Engineer: Our target is an archaeal Roadblock/LAMTOR2 domain-containing protein, possibly just one domain of it. The site spans helices, strands and loops, and the binder is a nanobody.

Target: MQFGSDLGITNDDIEKISPQITFITSNADIEAIALVSQEGYQIAFSALPQYQVDGDQFCGLASALLMTGRSTIQTLFQEDLSEIIVRAQDGYIVITNAGRLVIVCAGTEIDTLMKTVKVTRIAAKNLFKIFEGR

Starting nanobody: EVQLVESGGGLVQTGGSLRLSCTASGSIFSFNSMGWYRQVPGTQYELVAGITRRGSTQYEDSVKGRFTISRDNAKNTLYLQMNSLKPEDTGMYYCAGFSLDSFPHSWGQGTQVTVSS

Folding the sequences together gives this model.
């Protein structure tokens, strides 16, 4: 996974982020993962070769969901967004707020959705702790 | 940094069979998926068969029913059983391993398959 550094992500930040990404990819049966800024800009993207969507398209779709979901939760509950889950019969996307950044995971094996949600929550919690002072 | 080495290619008559092997220098569980690719002259590599870590398989339409991807985790080896070979299957076949958290992906050097009429 390659990181863009033009969004204020330093090499020290990458060293702290990378173990959490490895945790997700080792413990979840996903086919694509992205990191985006809270504004939805792509920080990093990786996908298995059969995925037909490039990083700009993947992150753009995730950003649209993120902005709408955040607005919805703030309007209805005056709370920060925690996660978005969109599922189909044979596909899903999980968008999880990790504070400094947002984690986006996608897969096609729907029976792995809950495992992906749980694994991503653990990684997001760890990233919140690591970057608590922003 | 897992290295992949293909073997088992060669010359075979139409209707014949070959079994390709791909041996990894490390655990194949480190990959989120693996696959066999072939190079069509003048184009990019084509996925022939793929297998995810969970074991789900995918095949190119032209090889369905003739080719079978499998793996032996204890030997860190990926296989492609190629039956009912056709001249159109001629090409350089590559083993590849894909990890979502690593870049670049791992590729072998390839093994030649030639199917004579």
């Amino acid at each position: 996974m390659q990181f863009g550094s033009d969004l204020g992500i330093t090499n020290d930040d990458i060293e702290k982020i990378s173990p959490q990404i490895t945790f997700i990819t080792s413990n979840a049966d996903i086919e694509a993962i992205a990191l985006v800024s809270q504004e939805g800009y792509q920080i990093a993207f990786s996908a298995l070769p059969q995925y037909q969507v490039d990083g700009d398209q993947f992150c753009g779709l995730a950003s649209a969901l993120l902005m709408t979901g955040r607005s919805t939760i703030q309007t209805l509950f005056q709370e920060d967004l925690s996660e978005i889950i969109v599922r189909a019969q044979d596909g899903y996307i999980v968008i999880t707020n990790a504070g400094r950044l947002v984690i986006v995971c996608a897969g096609t094996e729907i029976d792995t959705l809950m495992k992906t949600v749980k694994v991503t929550r653990i990684a997001a919690k760890n990233l919140f702790k690591i970057f608590e002072g922003r | 940094e897992v290295q992949l080495v293909e073997s088992g290619g060669g010359l075979v008559q139409t209707g014949g069979s070959l079994r390709l092997s791909c041996t990894a220098s490390g655990s194949i569980f480190s990959f989120n998926s693996m696959g066999w690719y072939r190079q069509v002259p003048g184009t990019q590599y084509e996925l022939v068969a793929g297998i995810t870590r969970r074991g789900s398989t995918q095949y190119e339409d032209s090889v369905k029913g003739r080719f079978t991807i499998s793996r032996d985790n204890a030997k860190n080896t990926l296989y492609l059983q190629m039956n009912s070979l056709k001249p159109e299957d001629t090409g350089m076949y590559y083993c590849a391993g894909f990890s979502l958290d690593s870049f670049p992906h791992s590729w072998g050097q390839g093994t030649q398959v030639t199917v004579s009429s």

How do they meet?

Analyst: Every structure and binding effect we discuss is computed, not measured. Numbering runs sequentially along each chain, without an antibody scheme. In the binder's CDR3 loop, Leu100 lies against target Thr25, Ile30, Glu31, Ser46, Ala47 and Leu48. In CDR2, Arg54 forms salt bridges with target Glu109 and Asp111, while CDR1 touches target Thr25 and Leu48.

Engineer: What happens with S33R, R53H and F103H?

Analyst: This mutant is predicted to be harmful. Originally, binder Ser33 rests on target Leu48, Arg53 hydrogen-bonds to the target backbone at Thr25 and Ser26, and Phe103 grazes the target's N-terminus. The mutant has no reliable placement, so crowding by the larger Arg33 is only a guess.

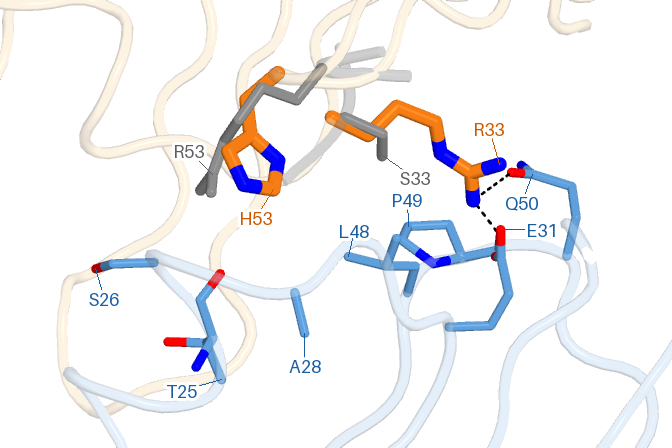
R53H and S33R near target Thr25, Ser26 and Leu48, with old side chains gray, new ones orange and target residues blue. Each close-up shows one of several predicted models, with close polar atoms joined by dashes; the text goes by what most predictions agree on, which may be fewer bonds.

Engineer: And R54L, F98N and S102P?

Analyst: They are predicted to be strongly deleterious, leaving the binding mode uncertain. Leucine cannot make the salt bridges of binder Arg54, and asparagine lacks the ring that Phe98 sets against target Pro49. Proline could also disturb the backbone hydrogen bond between binder Ser102 and target Met1.

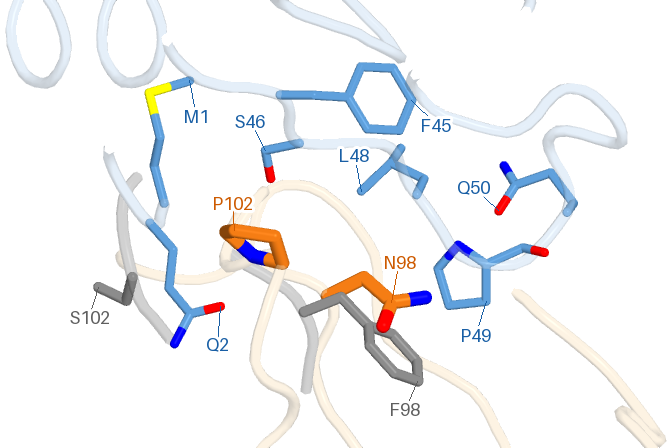
S102P and F98N overlaid on the earlier pose, near target Met1 and Pro49.

Engineer: What about F103N alone?

Analyst: It is predicted to be very harmful here. Binder Phe103 only brushes target Met1 and Gln2, so its contacts do not explain why the mutant has no dependable pose.

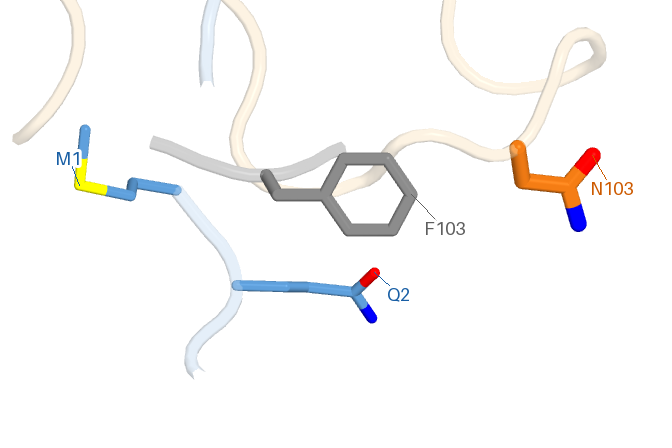
F103N overlaid on the earlier pose, beside target Met1 and Gln2.

Engineer: How do S56T, S99A and L100K fare?

Analyst: The prediction is strongly deleterious, with no trustworthy complex. Binder Ser56 hydrogen-bonds to target Glu109, and Ser99 hardly reaches target Ser46. Their replacements are modest, whereas lysine at 100 brings a charge into largely nonpolar surroundings. That makes it the likeliest culprit, though it is not isolated.

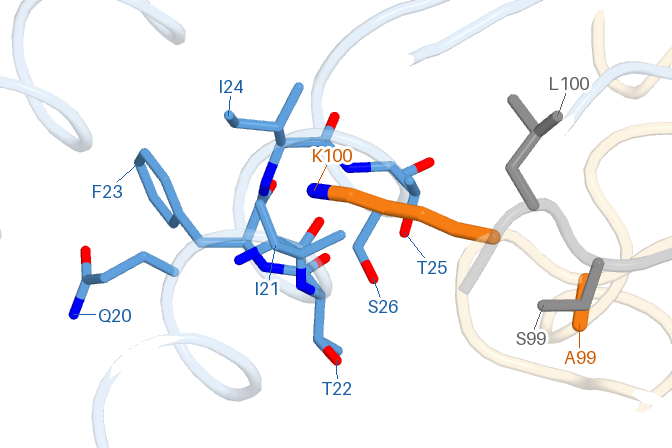
L100K and S99A overlaid on the earlier pose, near target Ile21, Thr22 and Thr25.

Engineer: Take R53P, D101T and F103H.

Analyst: These are predicted to be very harmful, and the new contacts cannot be assigned. Proline removes the hydrogen-bonding side chain of binder Arg53 and constrains CDR2. Binder Asp101 bonds to target Thr22 and the backbone of Met1, an arrangement that branched threonine may not preserve.

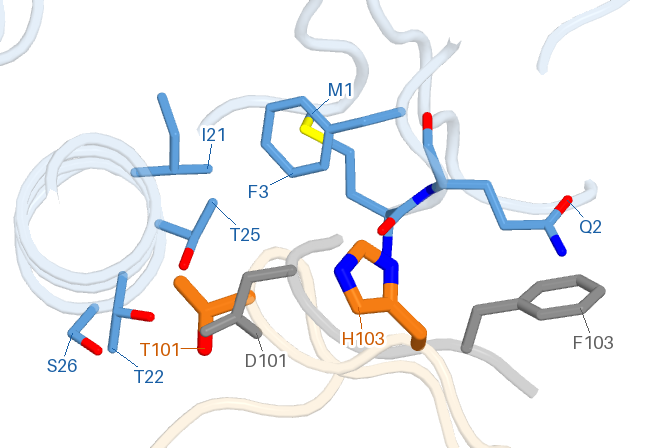
D101T and F103H overlaid on the earlier pose, near target Met1, Thr22 and Thr25.

Engineer: What of R54N, S99R and L100D?

Analyst: A strongly deleterious effect is predicted, without a settled pose. Binder position 54 loses the charge that complements target Glu109 and Asp111, and position 99 gains bulk. Aspartate at 100 would probably be costly to bury beside target Ile30 and Leu48.

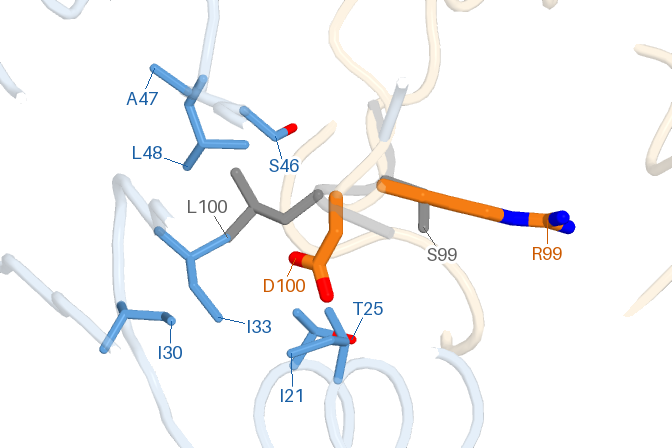
L100D and S99R overlaid on the earlier pose, near target Ile30, Ser46 and Leu48.

Engineer: And S33E, R54K and L100R?

Analyst: This set is also predicted to be very harmful. Lysine keeps the charge at binder position 54, but the other mutations put charges where Ser33 and Leu100 touch target Leu48. That mismatch is plausible, although there is no reliable structure to confirm it.

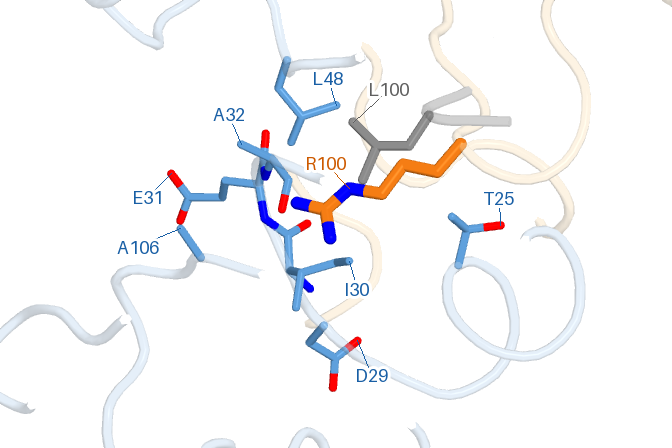
L100R overlaid on the earlier pose, near target Ile30, Glu31 and Leu48.

Engineer: What do N32A, F98I and L100V do?

Analyst: They are predicted to be strongly deleterious, and the placement is unresolved. Binder Asn32 hydrogen-bonds to the backbone of target Thr25, which an alanine side chain cannot do. Both CDR3 replacements stay hydrophobic but shrink and branch closer to the backbone, so size and shape may matter too.

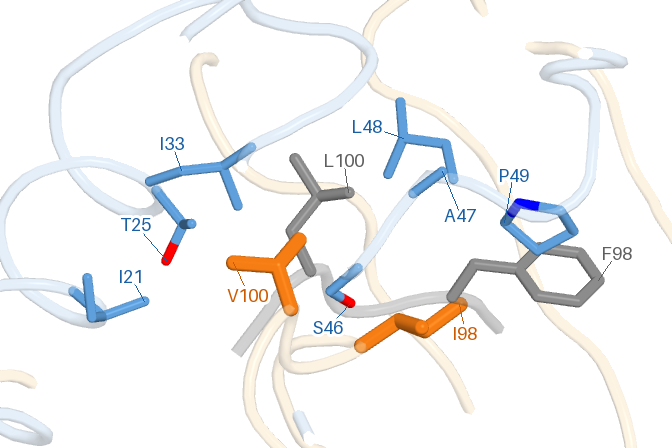
L100V and F98I near target Thr25, Leu48 and Pro49.

Engineer: Suppose we take R53H, R54H and S56H.

Analyst: That mutant is predicted to be very harmful. The original CDR2 residues make polar contacts with target Thr25, Ser26, Glu109 and Asp111, and no convincing arrangement replaces them. Histidine is shorter than arginine and mostly uncharged at neutral pH, so it probably serves the acidic patch poorly.

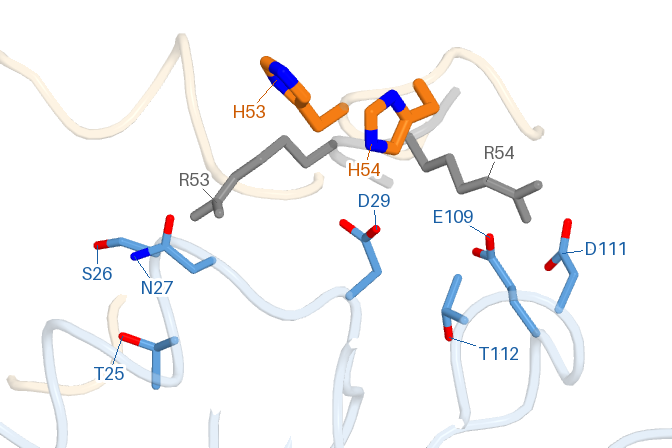
R54H and R53H overlaid on the earlier pose, near target Ser26, Glu109 and Asp111.

Engineer: How about S33N, L100R and S102K?

Analyst: The prediction is again strongly deleterious, so the starting nanobody remains the running best. No clear pose emerges. Replacing binder Leu100 with a long, charged residue may spoil its packing, though the serines facing target Leu48 and Met1 change as well.

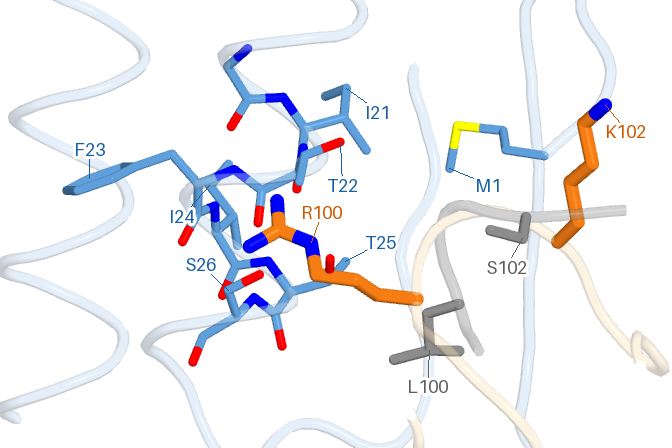
L100R and S102K overlaid on the earlier pose, near target Met1, Thr22 and Thr25.

Engineer: What does Q58S do?

Analyst: It is predicted to be beneficial, and this mutant becomes the running best. Serine in CDR2 touches target Gln50, as glutamine does. Elsewhere, binder framework residue Leu47 gains contact with target Pro49 and binder Phe103 settles against target Met1, while binder Ser56 loses its hydrogen bond to target Glu109. The smaller side chain may let the nanobody sit a little differently.

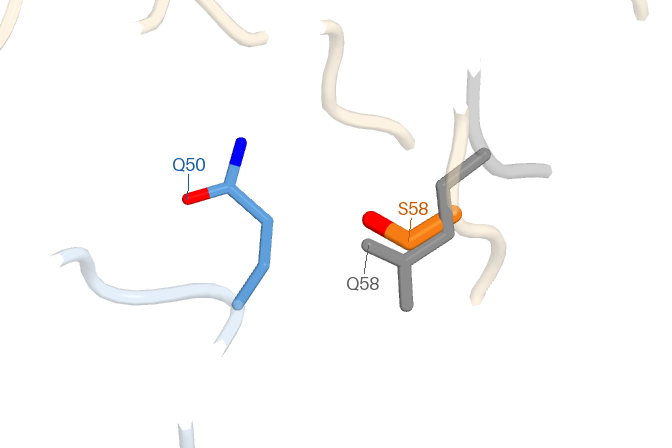
Q58S beside target Gln50.

Engineer: On that background, what about N32Y, M34N and R53D?

Analyst: Together they are predicted to be very harmful, with no credible docking. In the running best, binder Arg53 forms a salt bridge with target Asp29, so aspartate could turn attraction into repulsion. Tyrosine may also fit poorly where binder Asn32 bonds to target Thr25. Binder Met34 has only a glancing contact with target Gln50.

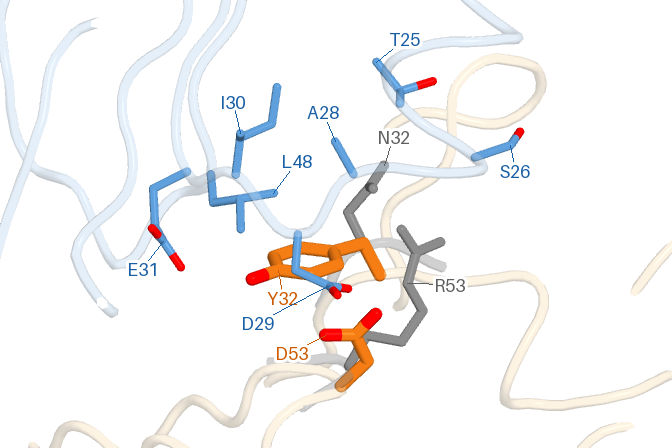
N32Y and R53D overlaid on the earlier pose, near target Thr25 and Asp29.

Engineer: And S102L by itself?

Analyst: It is predicted to be deleterious. Binder Ser102 scarcely meets target Met1, whereas leucine lies against Met1, Phe3 and Ser18. However, binder Asp101 loses its packing with target Thr25, and binder Phe103 with target Met1. The added contacts seem to come at their neighbors' expense.

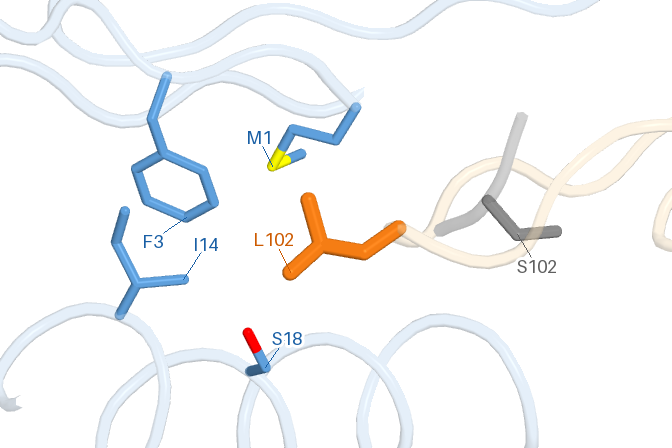
S102L near target Met1, Phe3 and Ser18.

Engineer: What follows from T52V, S58G and L100I?

Analyst: A very harmful effect is predicted, and the pose becomes uncertain. Binder Thr52 only skims target Glu31, while glycine removes the side chain facing target Gln50. Isoleucine keeps the size and nonpolar character of binder Leu100 but branches differently, which may hurt its fit. The three effects cannot be separated.

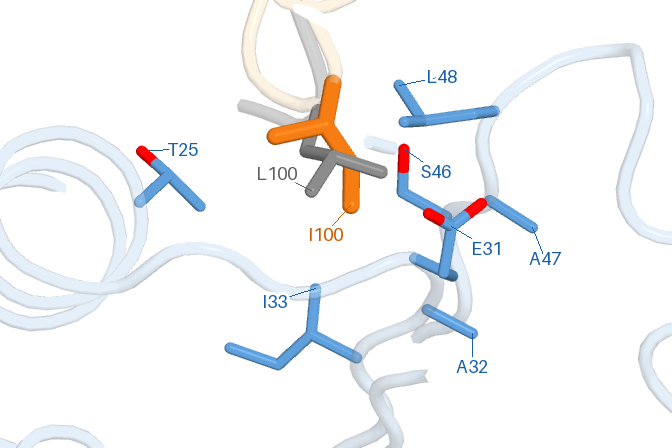
L100I near target Thr25, Ser46, Ala47 and Leu48.

Engineer: How do S56R, T57I and F103N fare?

Analyst: They are predicted to be strongly beneficial, and all three join Q58S in the running best. Where binder Ser56 hardly reaches target Glu109, arginine lies against it, forms a salt bridge with target Glu31 and hydrogen-bonds to target Thr108. Binder position 57 has no stable contact before or after. Position 103 gives up target Met1, and binder Asn32 no longer rests on target Leu48.

Arginine's reach and charge offer the likeliest explanation, but no mutant isolates it. Since F103N alone is predicted to be very harmful in the starting nanobody, its effect either depends on the background or is outweighed here.

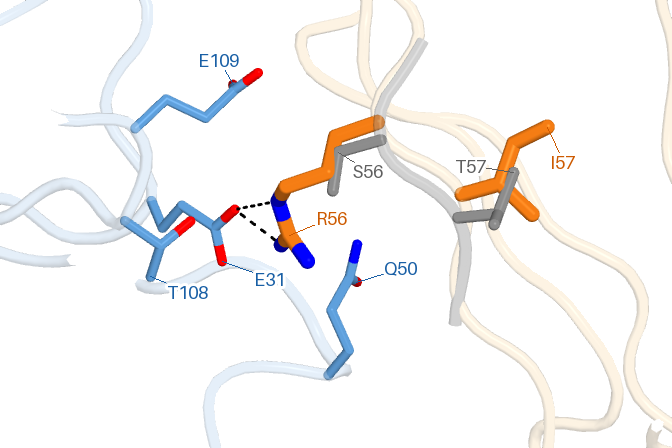
S56R and T57I with target Glu31, Thr108 and Glu109.

Engineer: From there, what about F29L, S99N and P104A?

Analyst: This mutant is predicted to be helpful and becomes the running best. Binder positions 29 and 104 make no lasting target contact in either form, and position 99 still only grazes target Ser46. The gain appears at binder Asn103, which now touches and hydrogen-bonds to that serine. Replacing the neighboring proline might let CDR3 rearrange, but any of the three could contribute.

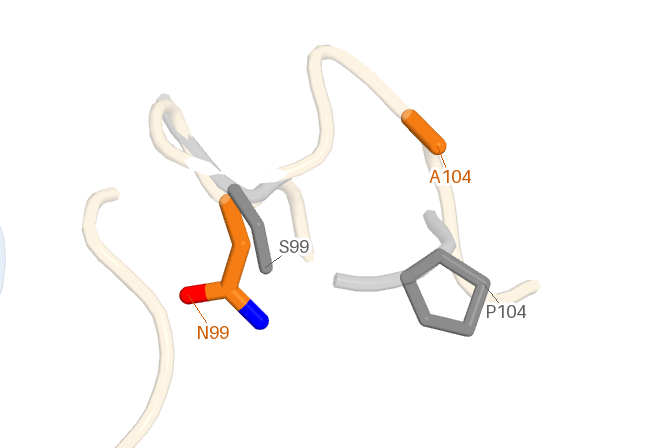
S99N and P104A, with no target residue near enough to be drawn.

Engineer: And R54Y, F98H and H105W?

Analyst: They are predicted to be harmful, so the running best stands. Binder Tyr54 hydrogen-bonds to target Glu31 and Thr108 but lacks arginine's salt bridges to Glu109 and Asp111. Binder Phe98 covers target Ala47, Leu48 and Pro49, while histidine keeps only Pro49, which binder position 105 touches either way.

Binder Thr52 gains target Leu48, but binder Leu47 and Asn103 lose their contacts with target Pro49 and Ser46, respectively. The new interactions apparently fail to repay the lost charge pairing and packing.

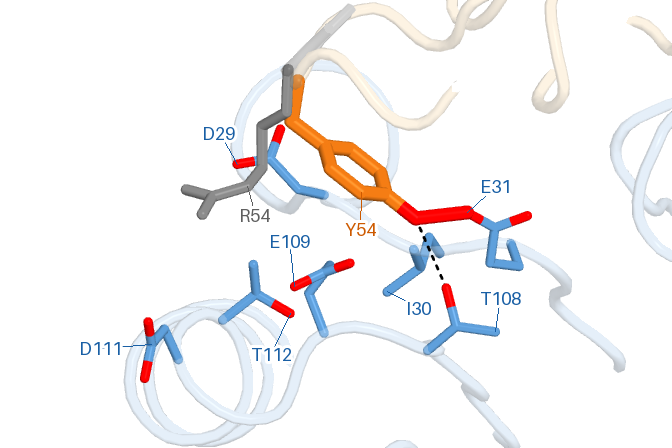
R54Y near target Glu31, Thr108, Glu109 and Asp111.

Engineer: Which design is best overall?

Analyst: The one carrying F29L, S56R, T57I, Q58S, S99N, F103N and P104A. It is predicted to be far better than the start, with a confidently modelled interface.

Its sequence: EVQLVESGGGLVQTGGSLRLSCTASGSILSFNSMGWYRQVPGTQYELVAGITRRGRISYEDSVKGRFTISRDNAKNTLYLQMNSLKPEDTGMYYCAGFNLDSNAHSWGQGTQVTVSS

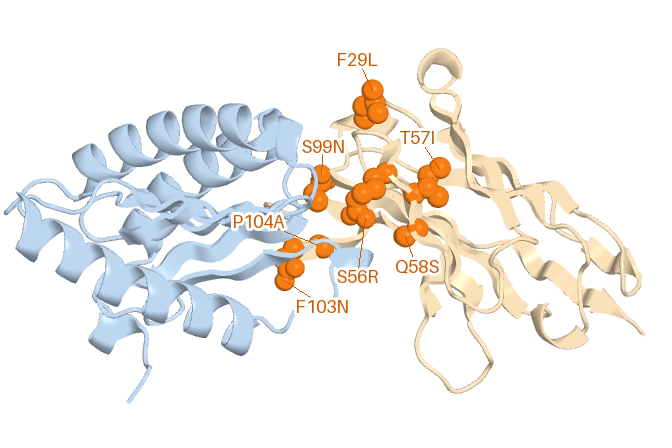
The final complex, with the target pale blue, the binder pale orange and side chains that differ from the start as orange spheres.

Engineer: So what does this target want from a binder?

Analyst: The predictions favor long, positive side chains in CDR2, facing the target's acidic residues. Binder Arg53 pairs with target Asp29, Arg54 with target Glu109 and Asp111, and Arg56 with target Glu31. They also favor a well-fitted nonpolar center, with binder Leu100 among target Thr25, Ile30 and Ser46 to Leu48, and binder Phe98 and Leu47 around target Pro49.

At the edges, they favor a small serine at binder position 58, and the best design has hydrogen bonds from binder Asn32, Asp101 and Asn103 to target Thr25, Thr22 and Ser46, respectively.

They disfavor leucine at binder position 102, despite its extra contacts. Every mutant that replaces binder Arg53, Arg54, Phe98 or Leu100 also fares worse, even when the substitution is conservative. Those mutations always come with others, so individual blame is uncertain, but the cautious choice is to keep all four and avoid charge at position 100.